# Side-chain edits in a minibinder for a Fis family transcriptional regulator

A glutamate projected from a target helix into the middle of the binding site, with hydrophobic side chains and a proline-rich loop nearby. It belonged to a Fis family transcriptional regulator from Nitrobacteraceae, of which the sequence below may be a single domain. All structures and binding changes described here were computed, not measured.

Target sequence: MAQDSQNSSVHALELPPLNPATTPNEVVPFLIGSTVGEIERELVLQTLVRCGGNRTRAARVLGVSVRTLRNKIRQYSSDGVEVPAHS

Starting binder: SSEEERERLLRIARELKRRIGEIANRVYRESAGIAENLAARFAAHLLIVNVFFWRLVRENASPETLRLFLVQLEHVIRAGESFLEELRRLRAA

Modelled complex:
């Protein structure tokens, strides 16, 4: 029980290798320690990219209203996050 | 200073993350109809990379930790570029 263990107990300092994950079910362990909001934001942003920036299509894929998606995007932009442009 | 070095490393990390995103987009587009599991695997890498980046920002990670993160980002870029070459060979077959 070394004193050093508490300064290393922040698991971010022992980050798992960022190797290519082979299946989706191997991803969840790497998400533990992140907030739900951080994960949700990344899902929204990647969905927007896949939809070519089309907010209406992205909202449908995400299962939310267009208004809800636009509110999320506004919040992300105010937090300094790059958001895919409209297409 | 240590703060200046941290900001410099964060700028580099953001640029490398952007490049990984571009690669992921190309993998997604080029794998359609022939290798969707490959696209899913690289989308998972992008998710992990971006979530770790924000965690490191939130936790005010040291320059030393950020340098280790940059090495991992470069590894992901090389892996992604190898994926694209493999996809192109499969298309040519």

That glutamate, target Glu42, formed a hydrogen bond with binder Asn50. The binder's second helix supplied most of the starting interface, with smaller contributions from the first and third. Each variant was made from, and compared with, the best design so far, called the baseline.

## p.Arg55Ser

Versus the baseline, p.Arg55Ser was predicted to be the weaker binder. Arg55, on the binder's second helix, had hydrogen-bonded to the backbone of target Ile32 and rested against Gly33. Serine was probably too short to reach that loop, although the variant could not be placed reliably on the target. Arginine was retained.

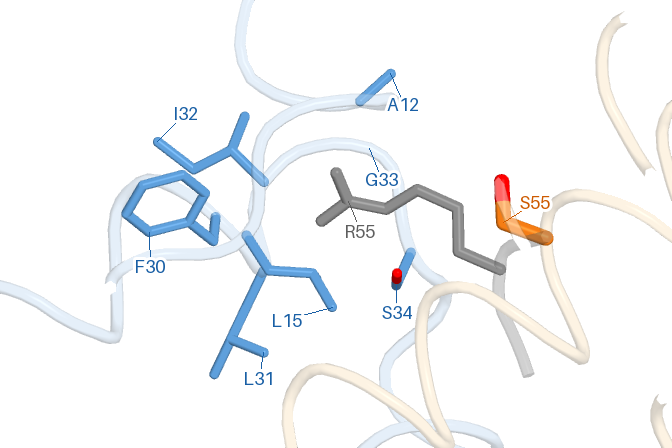
The p.Arg55Ser edit beside target Ile32 and Gly33, with the old side chain in gray, the new one in orange and target residues in blue. Dashes in these pictures mark polar contacts in a single prediction; the text follows the consensus of the predictions, so the two can differ.

## p.Arg58Leu/p.His75Leu

With p.Arg58Leu/p.His75Leu, the modelled complex seemed more loosely bound. Binder Arg58, on the second helix, had formed a salt bridge with target Glu38, whereas His75, on the third, had no consistent partner. Leucine cannot pair with a carboxylate, which offered a likely explanation. However, the new pose was uncertain and the edits were not separated. Neither was kept.

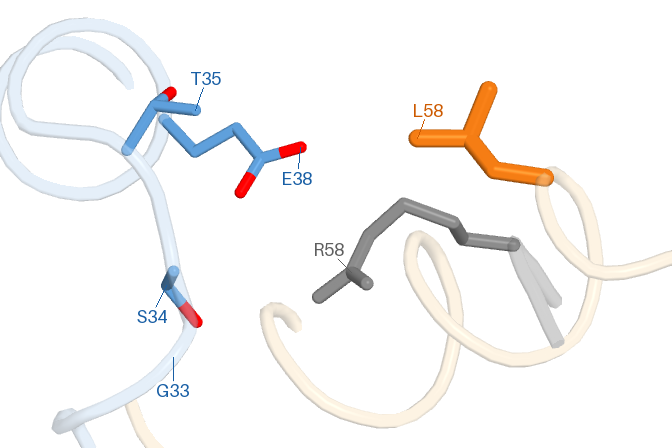
The p.Arg58Leu edit near target Thr35 and Glu38.

## p.Tyr28Trp

The predicted affinity of p.Tyr28Trp showed no clear departure from the baseline. On the binder's first helix, tryptophan lay against target Arg50 just as tyrosine had, suggesting that either aromatic face could support the arginine. Binder Ile48 also gained contact with target Leu15, without evident benefit. Tyrosine stayed.

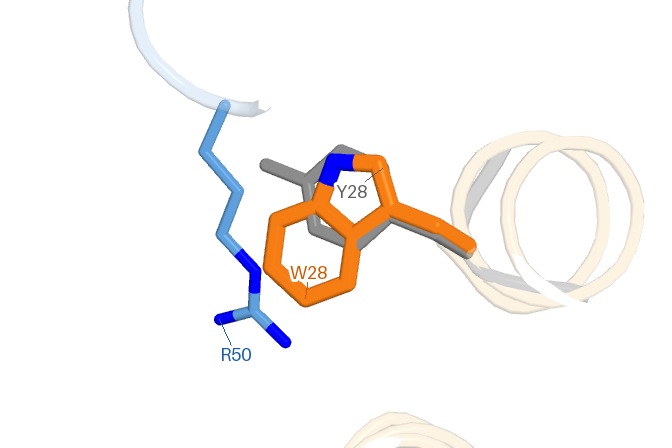
The p.Tyr28Trp edit beside target Arg50, with the old binder superimposed on the new pose.

## p.Asn37Glu/p.Ala79Leu

Compared with the baseline, p.Asn37Glu/p.Ala79Leu was expected to bind more strongly. Binder position 37, on the second helix, made no lasting contact before or after. On the third helix, Leu79 reached target Pro20, which alanine had not. Elsewhere, binder Tyr28 gained target Val49, while binder Arg41 lost target Thr22. Covering the nonpolar proline ring was a plausible source of the gain, but a contribution from the new charge could not be excluded. Both edits entered the baseline.

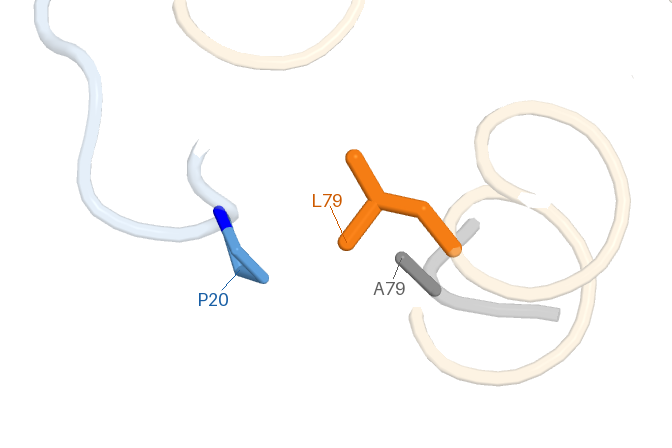
The p.Ala79Leu edit beside target Pro20.

## p.Asn25Asp/p.Asn50His

With p.Asn25Asp/p.Asn50His, the computed complex appeared less tightly bound. Asn25, on the binder's first helix, had only grazed target Val49, while Asn50, on the second, had lain against target Glu42 and hydrogen-bonded to it. A bulkier histidine may have failed to reproduce that geometry, but no dependable pose showed which edit mattered. Both were dropped.

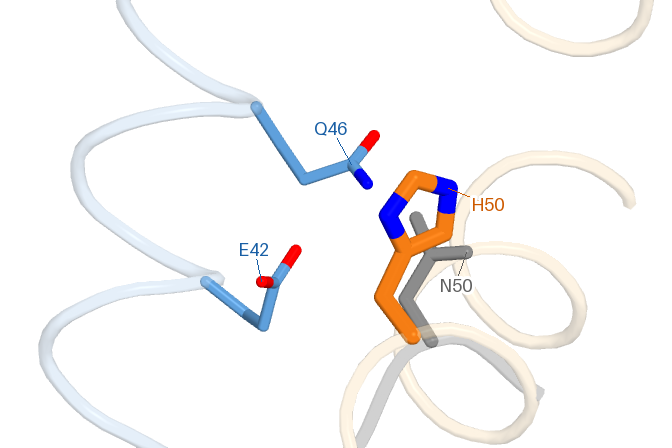
The p.Asn50His edit near target Glu42 and Gln46.

## p.Ala44Leu/p.Arg58Glu

Predicted affinity for p.Ala44Leu/p.Arg58Glu declined sharply from the baseline. Both edits lay on the binder's second helix. Ala44 had lightly touched target Pro24 and Val27, where leucine may have been crowded. Binder Glu58 put a negative charge in place of the salt-bridge partner of target Glu38, inviting repulsion. Both explanations remained inferences, since the variant had no trustworthy pose. The baseline stood.

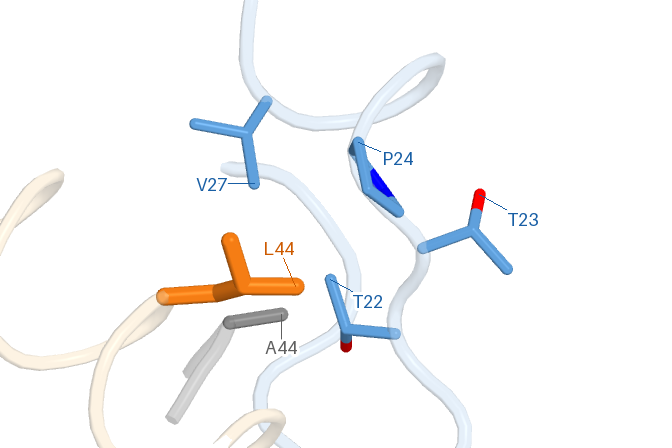
The p.Ala44Leu edit near target Thr22, Thr23, Pro24 and Val27.

## p.Val51Asn/p.Gln72Phe

Against the baseline, p.Val51Asn/p.Gln72Phe was predicted to be a much weaker binder. Val51, on the second helix, had nestled against target Ile39 and Glu42, and Gln72, on the third, against target Leu18. Burying a polar amide beside isoleucine could have been costly, as could fitting a rigid ring against the loop. The pose was too uncertain to distinguish these possibilities, and neither edit was kept.

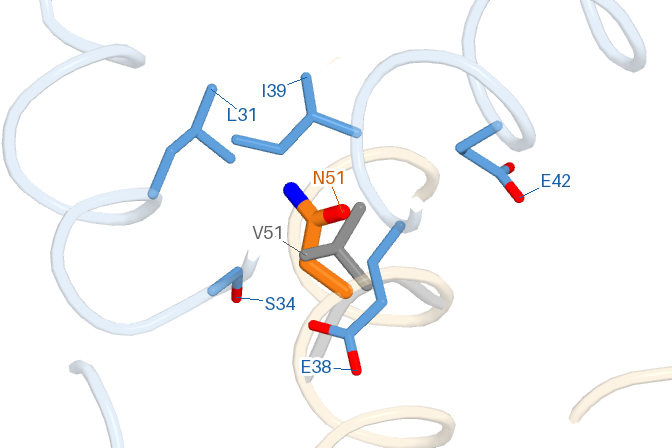
The p.Val51Asn edit near target Leu31, Ile39 and Glu42, with the variant superimposed on the earlier design's pose.

## p.His75Trp

With p.His75Trp, the modelled complex seemed more tightly bound. In the current baseline, this third-helix histidine touched target Leu18. Tryptophan extended across target Leu18, Asn19 and Pro20, and its broader ring probably helped by covering more of the loop. Elsewhere, binder Trp54 gained a hydrogen bond to target Glu42, binder Arg58 reached target Thr35, and binder Val51 replaced Leu47 against target Leu31. The edit was carried forward.

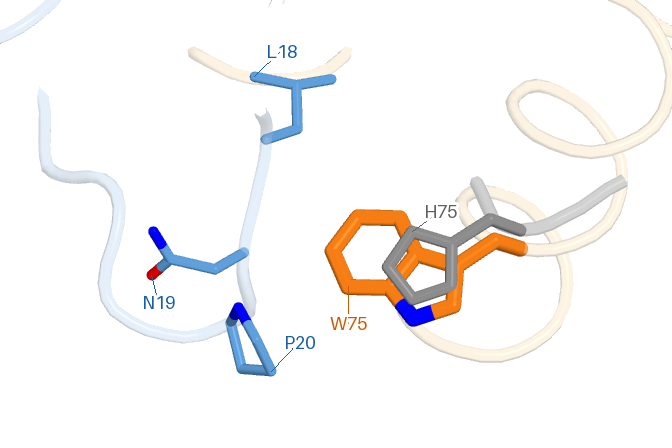
The p.His75Trp edit beside target Leu18, Asn19 and Pro20.

## p.Leu68Arg/p.Leu79Ile

Computed affinity for p.Leu68Arg/p.Leu79Ile improved greatly over the baseline. Both positions lay on the binder's third helix. Leu68 had merely brushed target Leu15, whereas arginine lay along target Glu14 and formed a salt bridge with it. Binder Ile79 preserved the contact with target Pro20.

Neighbouring contacts also shifted. Binder His45, Ile48 and Thr65 gained target Pro20, Leu15 and Leu13, respectively, while binder Ile48, Phe52 and Gln72 lost interactions with target Pro16. The new charge pair was the most obvious explanation, although neither edit was tested alone. Both joined the baseline.

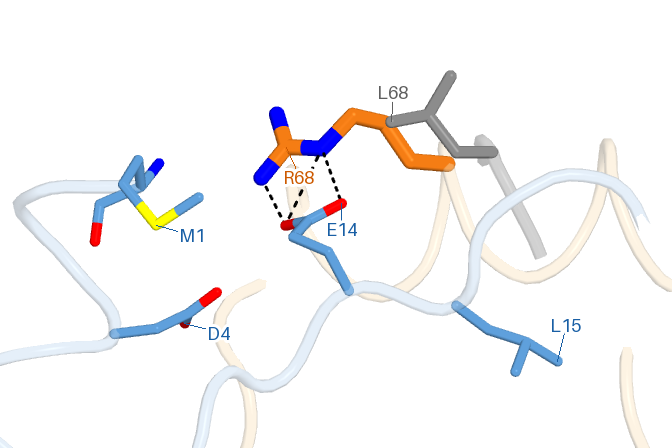
The p.Leu68Arg edit near target Glu14 and Leu15.

## p.Ala40Val

Versus the baseline, p.Ala40Val was expected to bind far more weakly. Both side chains at this second-helix position touched target Pro24, and binder Arg41 even gained target Ala21 and Thr22. The contacts therefore did not explain the decline. Possibly the branched valine fitted poorly where a methyl group had sufficed. Alanine was retained.

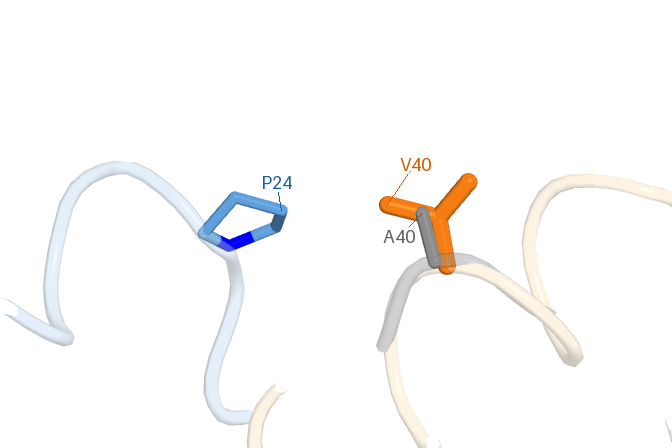
The p.Ala40Val edit beside target Pro24.

## p.Leu46Met

With p.Leu46Met, the predicted complex appeared looser. Methionine preserved the contact between this second-helix position and target Gln46. Farther away, binder Arg55 moved a hydrogen bond from the backbone of target Ile32 to that of Gly33, and binder Gln72 lost target Pro17. These shifts gave no clear cause, though the more flexible methionine may have cost more to immobilize. Leucine stayed.

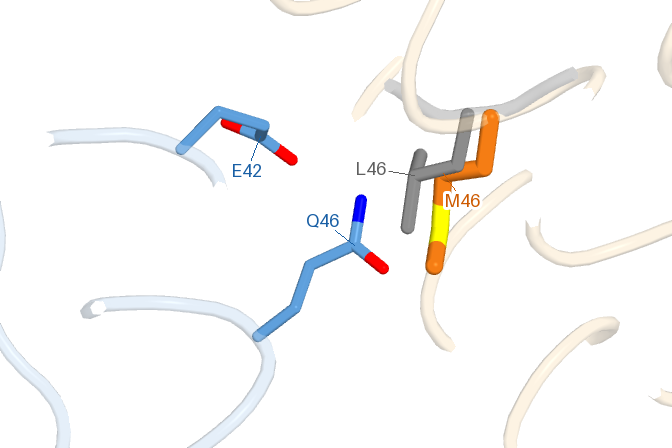
The p.Leu46Met edit near target Glu42 and Gln46.

## p.Tyr28Ala

The expected affinity of p.Tyr28Ala fell far below the baseline. Alanine scarcely reached from the first helix to target Arg50, where the tyrosine ring had rested. Binder Arg55 also lost its hydrogen bond to the backbone of target Ala12, and binder Arg68 and Gln72 lost packing against target Glu14 and Pro17, respectively. Together with the tolerated tryptophan, this suggested that the position needed a large, flat side chain. The edit was discarded.

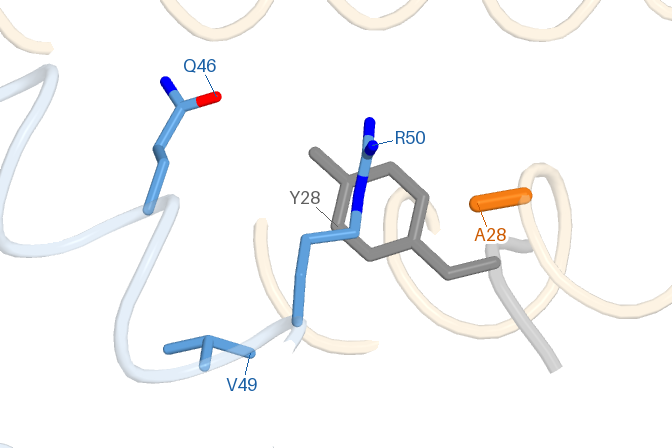
The p.Tyr28Ala edit near target Gln46, Val49 and Arg50.

## p.Arg41Ser/p.Glu59Asn

Relative to the baseline, p.Arg41Ser/p.Glu59Asn was modelled as the weaker binder. On the second helix, Ser41 exchanged arginine's contact with target Thr23 for hydrogen bonds to the backbone of target Pro20 and Thr22. Farther along that helix, Asn59 touched target Leu13 as glutamate had. New hydrogen bonds replace bonds to water, so they may not have repaid the lost packing, but either edit could have been responsible. Neither was kept.

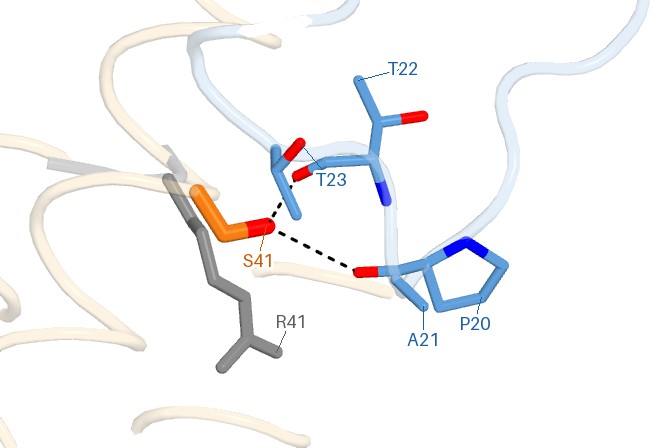
The p.Arg41Ser edit beside target Pro20, Ala21, Thr22 and Thr23.

## p.Ala43Leu

With p.Ala43Leu, the computed complex seemed much more loosely bound. This second-helix alanine had skimmed target Gln46 and Arg50. Leucine made fuller contact with Arg50, and binder Arg41 gained target Thr22. However, binder Ala40, His45 and Ile48 lost target Pro24, Thr22 and Leu15, respectively. The added bulk may have disturbed how the whole helix sat. The baseline was unchanged.

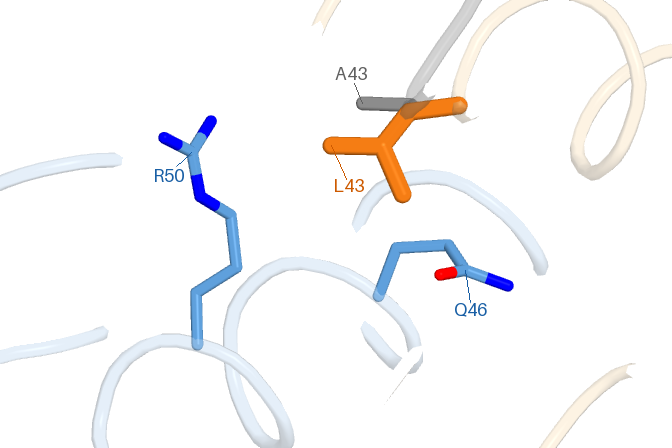
The p.Ala43Leu edit near target Gln46 and Arg50.

## p.Arg68Asn/p.Ile79Tyr

Predicted affinity for p.Arg68Asn/p.Ile79Tyr dropped steeply from the baseline. On the third helix, Asn68 gave up the salt bridge to target Glu14 and found no stable replacement. Binder Tyr79 spread over target Leu18, Asn19 and Pro20 and hydrogen-bonded to the Leu18 backbone, but binder Trp75 lost its own bond to that backbone. Among other shifts, binder Ala40 lost target Pro24. The result was consistent with an important salt bridge, competition between the aromatic rings, or both. The pair was dropped.

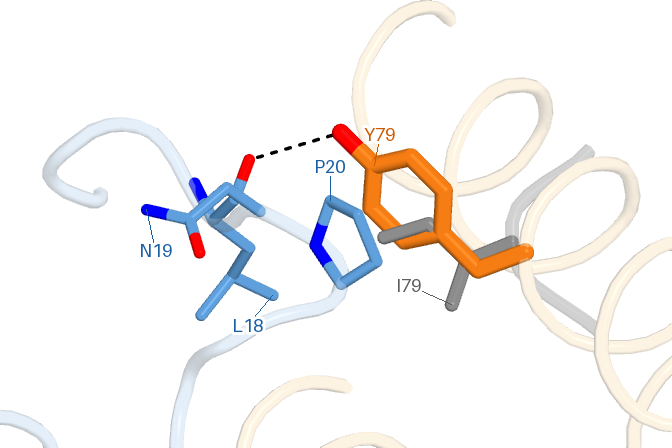
The p.Ile79Tyr edit beside target Leu18, Asn19 and Pro20.

## p.Ile48Trp

Versus the baseline, p.Ile48Trp was predicted to be a far weaker binder. Ile48, midway along the second helix, had sat among target Leu15, Leu18, Val27 and Phe30. Tryptophan kept these neighbours and added Pro16. Other contacts also formed, but binder Ala40, His45 and Phe52 lost target Pro24, Pro20 and Glu14, respectively. The large ring probably overfilled a pocket that isoleucine already suited. Isoleucine remained.

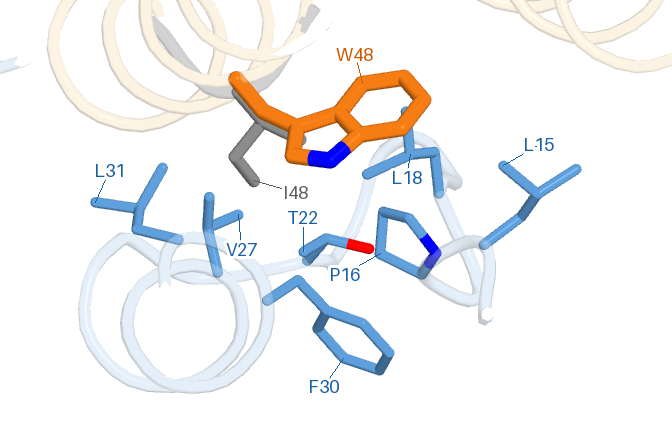
The p.Ile48Trp edit among target Leu15, Pro16, Leu18, Val27 and Phe30.

## p.His45Phe

With p.His45Phe, the modelled complex seemed less tightly held. This second-helix histidine had touched target Leu18, Pro20 and Thr22 while hydrogen-bonding to the backbone of Asn19. Phenylalanine contacted the same residues, but its ring could not make the bond, a likely reason for the decline. Binder Ala40, Arg41 and Phe69 also lost target Pro24, Thr23 and Leu15, respectively. Histidine was retained.

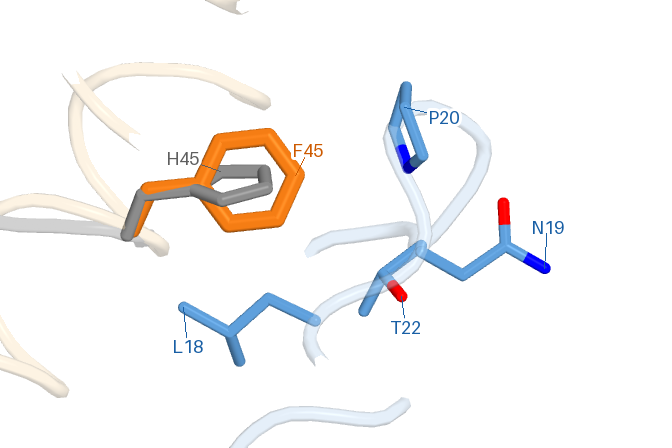
The p.His45Phe edit near target Leu18, Asn19, Pro20 and Thr22.

## The final design and the target's preferences

The best design carried p.Asn37Glu/p.Leu68Arg/p.His75Trp/p.Ala79Ile relative to the start. It was predicted to bind far better than the starting binder, and its interface was modelled with confidence.

Final binder: SSEEERERLLRIARELKRRIGEIANRVYRESAGIAEELAARFAAHLLIVNVFFWRLVRENASPETLRRFLVQLEWVIRIGESFLEELRRLRAA

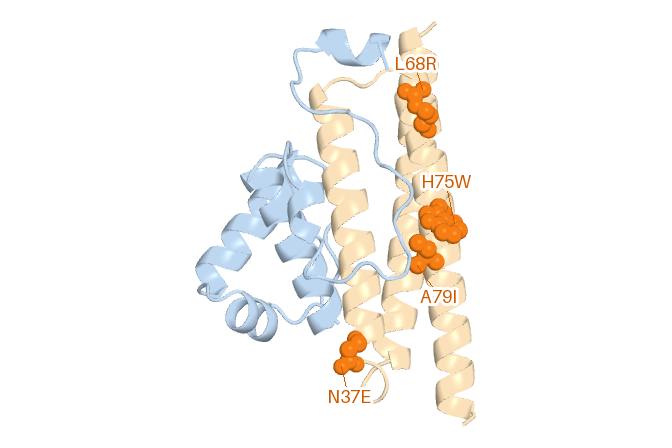
The whole final complex, with the target in pale blue, the binder in pale orange and side chains that differ from the start as orange spheres.

The predictions favored a second helix with medium-sized hydrophobic side chains at its center: Ile48 against target Leu15, Leu18, Val27 and Phe30, and Val51 against target Leu31 and Ile39. Around this core, they favored binder His45 and Arg55 for hydrogen bonds to the target backbone, Asn50 opposite target Glu42, and Arg58 opposite target Glu38. An aromatic ring at binder position 28 suited target Arg50, and leucine fared better than methionine at binder position 46.

Along the target's proline-rich loop, the favored third helix offered a broad Trp75, a positive Arg68 for target Glu14, and an aliphatic residue at position 79 for target Pro20. The preferences at binder positions 50, 51, 58, 68 and 79 rested on paired edits and were less certain, and binder Glu37 had no established role.

The predictions disfavored shortening the interface arginines, removing the ring at binder position 28, or giving up the polar ring at 45. They also disfavored extra bulk at binder positions 40, 43 and 48, and possibly 44, even where a larger side chain touched more of the target.